# Shaping a minibinder for Helicobacter dihydroneopterin aldolase/epimerase

The binder covers a mostly helical patch on its target, a dihydroneopterin aldolase/epimerase domain-containing protein from Helicobacter. The patch combines nonpolar side chains with charged ones and extends onto neighboring loops and a strand.

Target sequence: MPQSYEIVLENLSTQVIIGTLPSERERAQRVRIEAYICYERDGEAFLDYAQVRESIITHLQQARYYLLEEACDGVVAMLCARFPLITKLTLTLKKPDIFQDCCVGIRKSYP

Starting 81-residue minibinder: DPDEEEAARRVDALLEITGDAESAFRTLERIGRGLEVTPERIEVFRTAFQGSRQPRLELIYLMIHLLRARRALLRRRRRRQ

The predicted pose of the binder on its target:
């Protein structure tokens, strides 16, 4: 019988090139990442949260996205490709350092 | 990652045959349906492909998913036999 679990990734941060401004294209900025990822275990297969974490960081650092929406779409596609056990996920990407009075971001859910 | 290298080779070969990324995507989409990949999962890749400035990369991710879906399907069939 398959069992359902959810990986919880909170407060993950990394430095990435993201954005459309000239300064954003030349200097990495901090991005805050939250991910909630549902999967089902069928037999002994499981979803390794360390591999998920590393995949997200590496992907964002390599992709150099322009828009947060684009980054959300790409990370979700990457996760679904690399981790087929995923049945549902919610991803939030934030730029915490661009405003003094708030932290803004984009959230995407699959399905 | 060996799946990523294999997927890149297959995507490049497919692009050579189809001549454009949209035709390549539709071909992979049809293959995915034959491998029991759900419409919801296909839509993830379609959304990323349509919005992407790197369509080859998004084709590679879909191909990785298809290679792994095929492997999983073959494993299930062996266990039933």
């Amino acid at each position: 019988m398959p069992q359902s679990y959810e990986i919880v990734l909170e407060n993950l941060s990394t430095q990435v090139i993201i954005g459309t401004l000239p300064s954003e294209r030349e200097r990495a900025q901090r991005v805050r990442i939250e991910a909630y990822i549902c999967y089902e275990r069928d037999g002994e297969a499981f979803l390794d949260y360390a591999q998920v974490r590393e995949s997200i960081i590496t992907h964002l650092q390599q992709a150099r996205y322009y828009l947060l929406e684009e980054a959300c779409d790409g990370v979700v596609a990457m996760l679904c490709a690399r981790f087929p056990l995923i049945t549902k996920l919610t991803l939030t990407l934030k730029k915490p350092d661009i405003f003094q009075d708030c932290c803004v971001g984009i959230r995407k859910s699959y399905p | 990652d060996p799946d990523e290298e294999e997927a890149a080779r297959r995507v490049d070969a497919l692009l050579e045959i189809t001549g454009d990324a949209e035709s390549a995507f539709r071909t992979l989409e049809r293959i995915g349906r034959g491998l029991e990949v759900t419409p919801e999962r296909i839509e993830v890749f379609r959304t990323a492909f349509q919005g992407s400035r790197q369509p080859r990369l998004e084709l590679i991710y879909l191909m990785i998913h298809l290679l792994r879906a095929r492997r999983a399907l073959l494993r299930r069939r062996r266990r039933r036999q």

All structures and outcomes here are computed rather than measured, with effects on binding judged by scoring the predicted interfaces. Each trial mutates the parent sequence, meaning the best design so far, and is compared with it. Residues belong to the binder unless marked as the target's.

## T47I + I64K

What happens when T47, lying against target D73, becomes isoleucine, and I64, against target A81, becomes lysine?

The pair scores below the parent sequence and is dropped. The binder shifts: I47 meets target A77, K64 finds no lasting partner, and E4 loses its salt bridge to target R82. Lysine may be a poor match for a nonpolar spot, though either mutation could cause the shift.

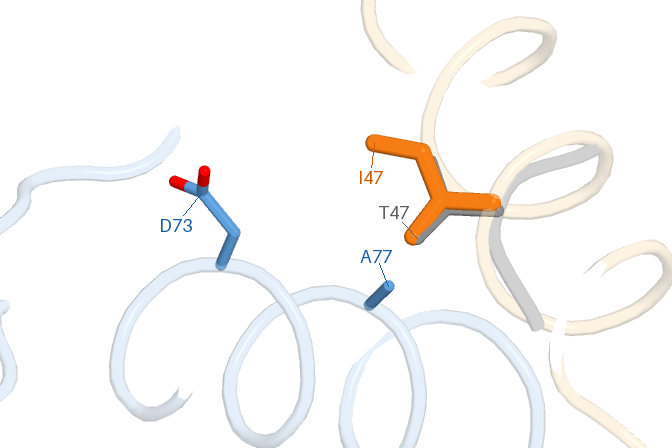
T47I near target D73 and A77, with the old binder laid onto the new pose (old side chain gray, new orange, target residues blue). Here and below, any dashes link polar atoms that lie close in one sampled model; the text counts only contacts that most of the models share.

## F45L + R53Y

F45 in helix 3 covers target A77, C80 and A81, while loop residue R53 rests on target Y66 and pairs with target E70. How do leucine and tyrosine fare in their places?

They are strongly disfavored by the calculation, which cannot place the binder reliably. A smaller nonpolar side chain and the loss of a salt bridge are both plausible causes.

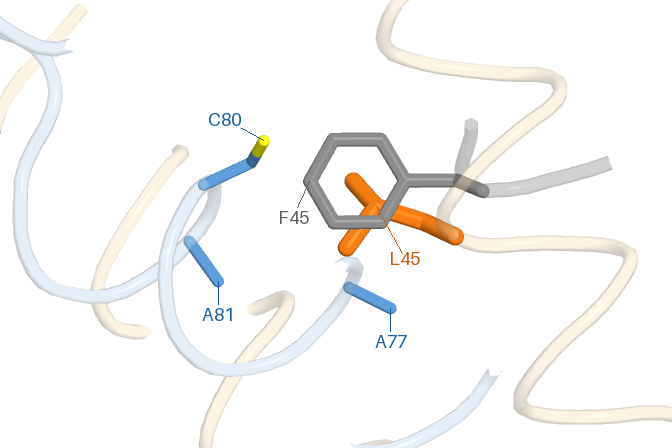
F45L beside target A77, C80 and A81.

## E40A + G51N + Y61L + M63A

In helix 3, E40 touches target P111 and G51 grazes target E70. In helix 4, Y61 hydrogen-bonds to target H59 and also contacts target M78 and A81, while M63 has no regular target partner. What comes of changing all four?

The variant is more likely to bind, by the model, and becomes the parent sequence. N51 hydrogen-bonds to target D73, and L61 fits against target H59, A77 and M78. A40 only brushes the target, and binder A63 stays clear. Elsewhere, D1 gains a salt bridge to target R82. The added polar links and leucine's compact fit may both help, but their effects cannot be separated.

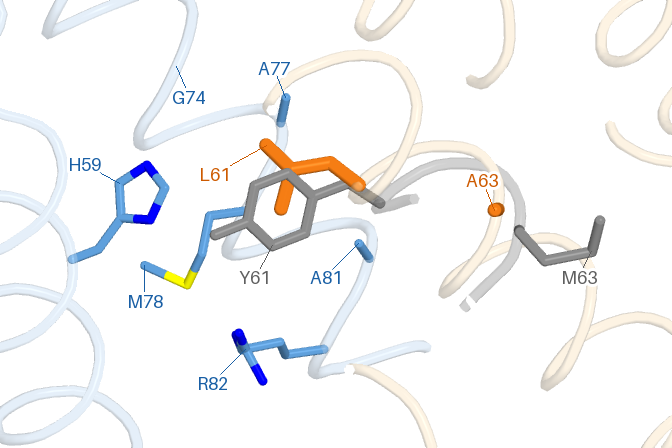
Y61L and M63A, with target H59, A77, M78 and A81.

## G32A + R68A + L74R

Of these positions, only R68 in helix 4 steadily engages the target, hydrogen-bonding to the backbone of target A81 and R82. What if it and G32 become alanine, and L74 becomes arginine?

This set is favored by the calculation and is carried forward. A68 just reaches target P84, and A32 and R74 make no lasting contact, so the contacts do not explain the gain. Alanine in place of glycine might stabilize helix 2.

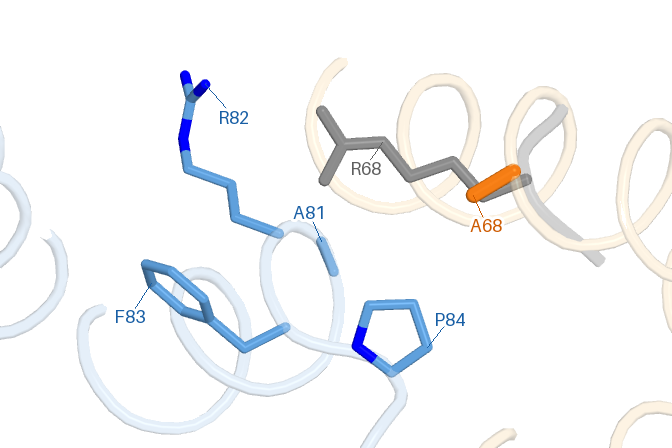
R68A beside target A81, R82, F83 and P84.

## R41F + A48L + S52E + E58Q

R41 in helix 3 lies against target C80 and hydrogen-bonds to target Y110 and the backbone of target I86. A48 sits on target D73, while S52 and E58 only skim the surface. How does replacing them turn out?

The design scores far below the parent sequence, with no dependable docking arrangement. Phenylalanine cannot supply arginine's hydrogen bonds, and leucine may crowd the space that alanine occupies.

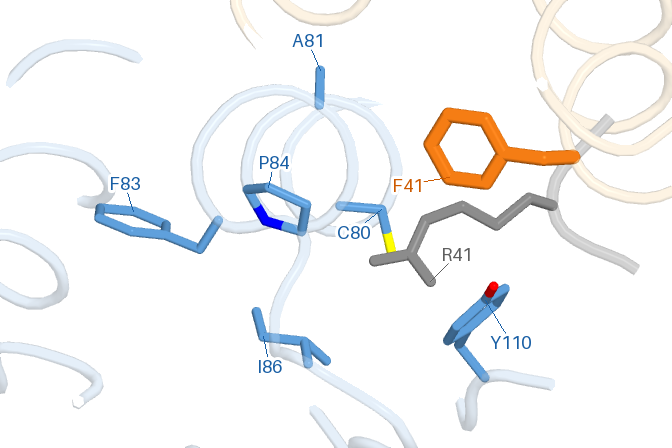
R41F with target C80, I86 and Y110.

## A40I + R53M

A40 lightly touches target Y110 and P111, and R53 contacts target Y66 and forms a backbone hydrogen bond with target E70. What do two nonpolar replacements do?

By the model, they make the design less likely to bind. Yet I40 settles against target Y110 and P111, and M53 keeps the backbone bond while touching target Y66 and E70. These contacts offer no clear explanation, although removing a positive charge near acidic target E70 may matter.

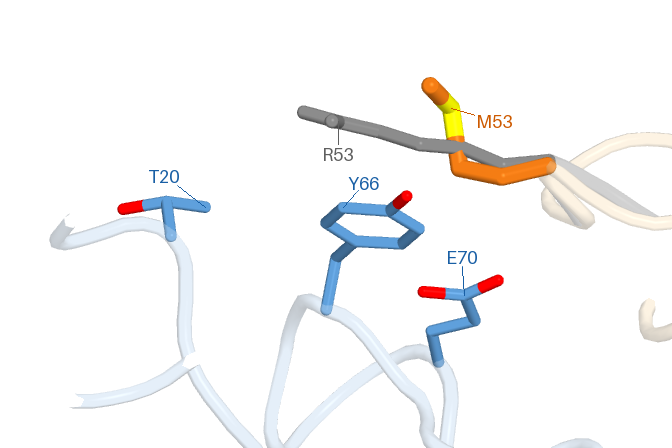
R53M near target T20, Y66 and E70.

## R41T + A48V + L61M

What follows when threonine replaces R41, bonded to target I86 and Y110, valine replaces A48 on target D73, and methionine replaces L61 on target H59, A77 and M78?

The calculation heavily disfavors the combination and yields no trustworthy complex. Threonine is probably too short to reach arginine's partners, and both it and valine branch near the backbone, which could unsettle helix 3.

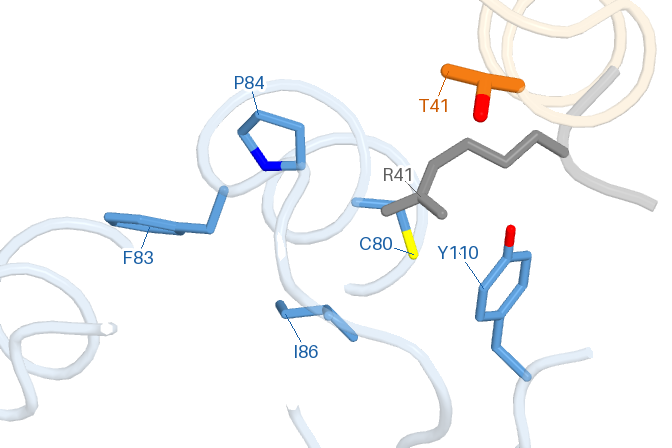
R41T with target C80, I86 and Y110.

## Q54N + H65L

Both original residues hydrogen-bond to the target's backbone: Q54 from a loop to target A63, and H65 from helix 4 to target C80. H65 also touches target A81. How do asparagine and leucine compare?

The model rates this variant much less likely to bind and leaves its position uncertain. Leucine's side chain cannot hydrogen-bond, and asparagine is one carbon shorter than glutamine, so both links may be lost together.

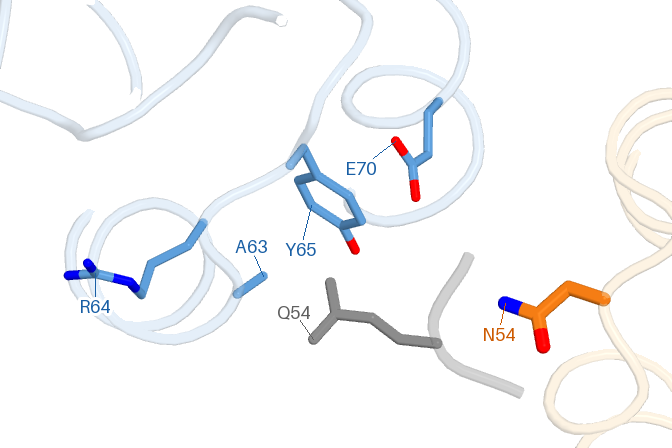
Q54N near target A63, R64 and Y65, with the variant laid onto the earlier design's pose.

## E4P + A48L + S52M

E4 in helix 1 forms a salt bridge with target R82, A48 contacts target D73, and loop residue S52 grazes target E70. Where do these three mutations leave the design?

It scores far below the parent sequence, and no convincing placement emerges. Proline removes the charge and may disturb helix 1. Crowding by leucine at position 48 is again possible, but is not tested alone.

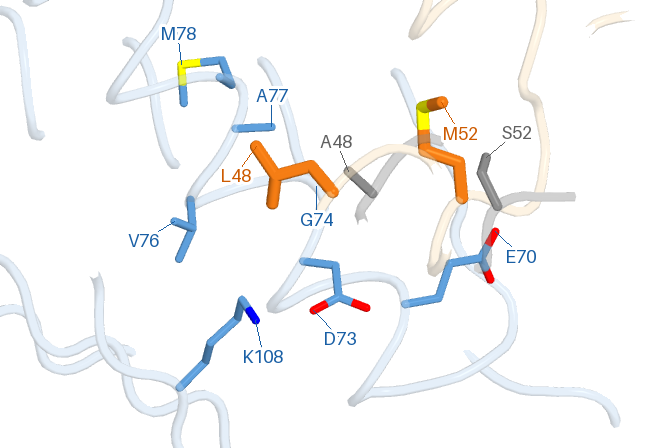
A48L and S52M near target E70, D73 and A77, overlaid on the earlier design's pose.

## L57V + H65F

In helix 4, L57 rests on target H59 and Y65, while H65 bonds to the backbone of target C80 and touches target A81. What is the effect of valine and phenylalanine here?

The variant scores about level with the parent sequence, which stays in place. V57 makes only glancing contacts, and F65 still covers target A81. R41 trades its bond to target Y110 for one to the backbone of target F83. The histidine's hydrogen bond thus seems dispensable, at least when another ring takes its place.

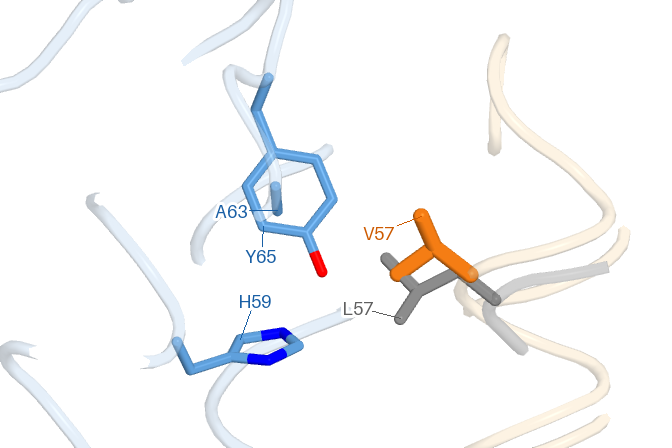
L57V beside target H59, A63 and Y65.

## V44A + F45Y + L61W + I64R

Together, V44, F45, L61 and I64 cover the nonpolar stretch comprising target V76, A77, M78, C80 and A81. What happens when the first shrinks and the others grow?

The result is sharply disfavored by the calculation, and the binder moves. A44 makes only faint contact, Y45 hydrogen-bonds to the backbone of target A81, W61 lies on target R82, and R64 has no stable partner. D1 and E4 lose their salt bridges. The changed shapes and added charge probably spoil a close nonpolar fit.

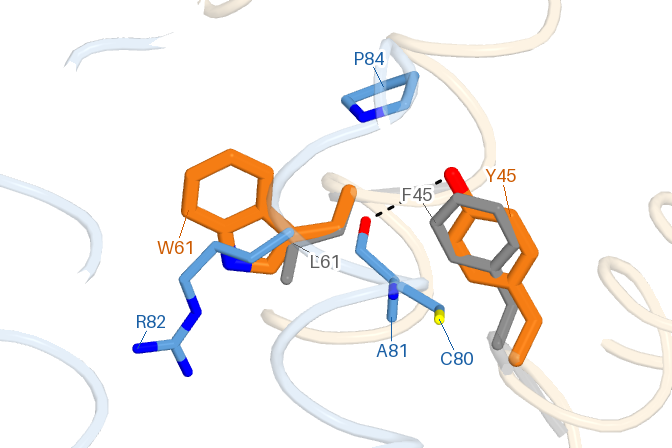
L61W and F45Y near target A81 and R82, with the old binder laid onto the new pose.

## D1A + N51Q + E58Q + L61Y

D1 pairs with target R82, N51 bonds to target D73, E58 skims the surface, and L61 contacts target H59, A77 and M78. How does restoring tyrosine at 61 fare alongside the other three mutations?

Binding becomes less likely, by the model. Y61 regains its hydrogen bond to target H59, but A1 loses the salt bridge, and Q51 and Q58 scarcely meet the target. The recovered bond may not make up for the polar links lost.

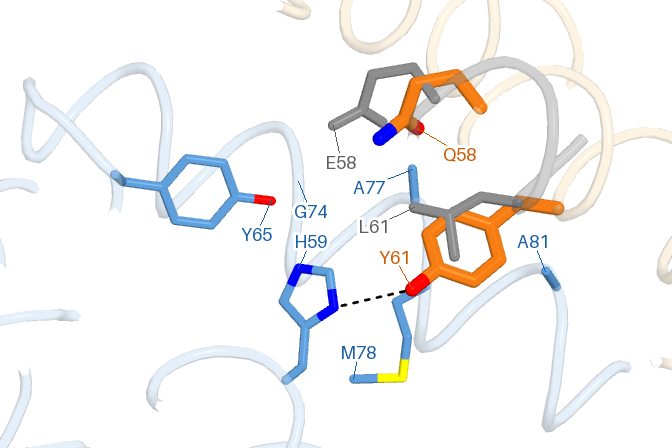
L61Y and E58Q with target H59, A77, M78 and A81.

## D1Q + A40E + F45T

What if D1, the partner of target R82, becomes glutamine, A40 near target Y110 and P111 returns to glutamate, and F45 over target A77, C80 and A81 becomes threonine?

This design scores far below the parent sequence. Q1 disengages, E40 lies against target Y110 and P111, and T45 merely brushes target A77. Losing the broad aromatic surface is a likely contributor, though the lost salt bridge could also count.

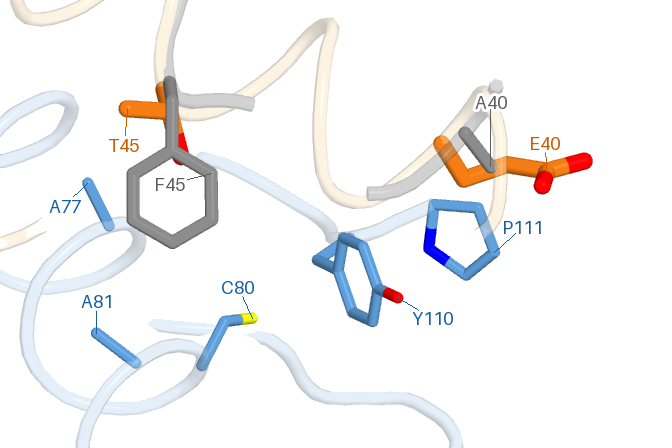
F45T and A40E with target A77, C80, A81, Y110 and P111.

## N51L + R53N + Q54N + I64L

N51, R53 and Q54 form hydrogen bonds with target D73, E70 and A63 respectively, and I64 touches target A81. How does the design respond to these four replacements?

It is far less likely to bind, by the model, and has no well-defined position on the target. Leucine cannot reproduce the N51 side-chain bond, and the shorter loop residues may fall short of their partners.

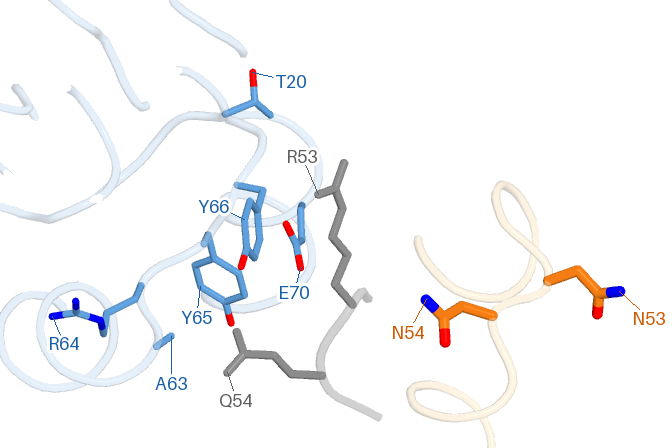
Q54N and R53N near target A63, Y66 and E70, superimposed on the earlier design's pose.

## R41E + T47S

R41 bonds to target Y110 and the backbone of target I86, whereas T47 hardly reaches target D73 and K108. What does reversing one's charge and trimming the other do?

The calculation strongly disfavors the pair and finds no reliable arrangement. Glutamate cannot donate hydrogen bonds to backbone carbonyls as arginine does. Since T47 makes so little contact, R41E is the likelier cause, though it is not isolated.

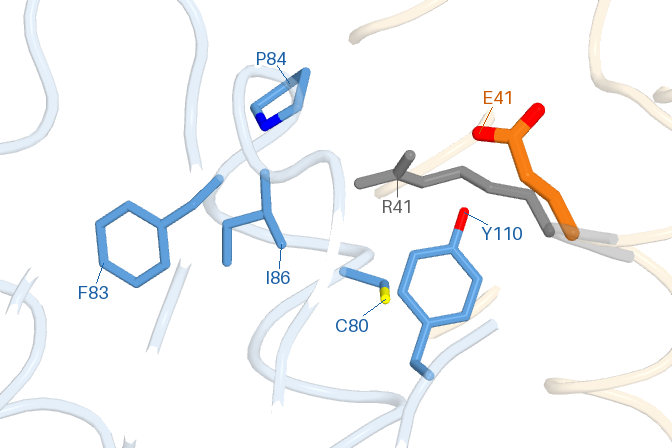
R41E near target C80, I86 and Y110, laid onto the earlier design's pose.

## F45R + A48Q + E58Y

F45 covers target A77, C80 and A81, A48 meets target D73, and E58 grazes target Y65, G74 and A77. How do arginine, glutamine and tyrosine fare there?

They score far below the parent sequence, and the predicted complex is too uncertain to read contacts from. Burying a charge on the nonpolar patch would probably be costly, and extra bulk at 48 or 58 could add to the problem.

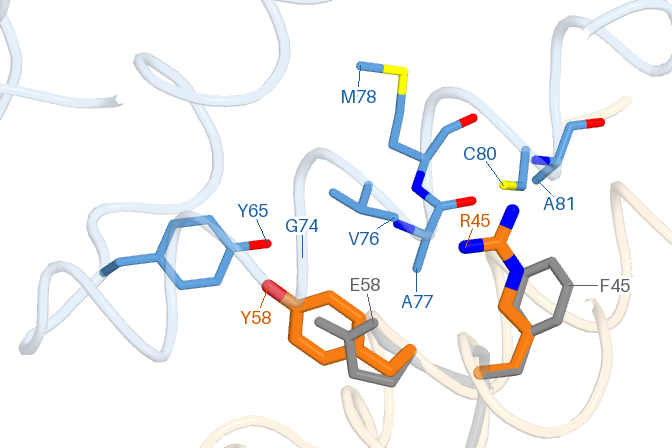
F45R and E58Y near target Y65, A77, C80 and A81, overlaid on the earlier design's pose.

## Q50R + E58P

Q50 in helix 3 has no consistent target contact, and E58 in helix 4 only skims target Y65, G74 and A77. What do arginine and proline bring?

The pair is favored by the calculation and is kept. Neither new residue holds onto the target. Elsewhere, R41 adds a bond to the backbone of target F83, and L61 leaves target H59. The reason is unclear: proline near the start of helix 4 may set the local shape, or a more positive binder may suit acidic target E70 and D73.

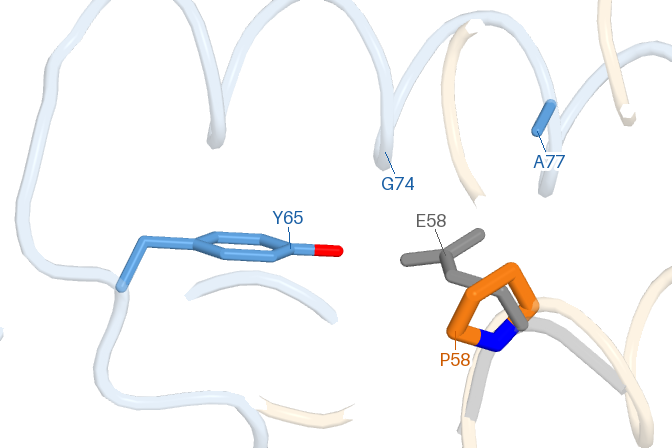
E58P with target Y65, G74 and A77.

## What this target wants from a binder

The best design carries E40A + G51N + Y61L + M63A, then G32A + R68A + L74R, then Q50R + E58P. It scores far above the starting design, and its interface is predicted with confidence.

Final sequence: DPDEEEAARRVDALLEITGDAESAFRTLERIARGLEVTPARIEVFRTAFRNSRQPRLPLILLAIHLLAARRALRRRRRRRQ

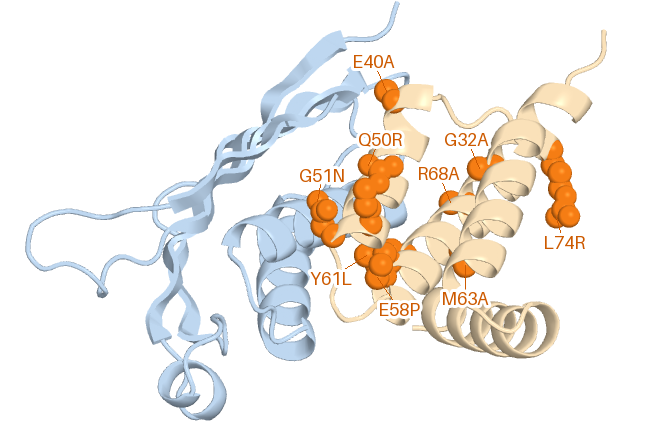
The whole final complex, with the target pale blue, the binder pale orange and side chains that differ from the start as orange spheres.

Every trial combines mutations, so preferences at single positions remain inferences. The predictions favor a close-fitting nonpolar center, with V44, F45, L61 and I64 covering target V76, A77, M78, C80 and A81. Beside it, they favor a long hydrogen-bond donor: R41 reaches target Y110 and the backbone of target C80, F83 and I86. Position 48, against target D73, appears to need a small side chain.

Around this center, the favored design pairs acidic D1 and E4 with target R82 and hydrogen-bonds N51, R53 and Q54 to target D73, E70 and A63. L57 and H65 add contact but tolerate a joint change to valine and phenylalanine. Mutations with little direct contact can also improve predicted binding.

The predictions argue against replacing R41 or F45, enlarging A48, or putting a positive charge at 64, since every variant containing such a mutation scores below its parent sequence.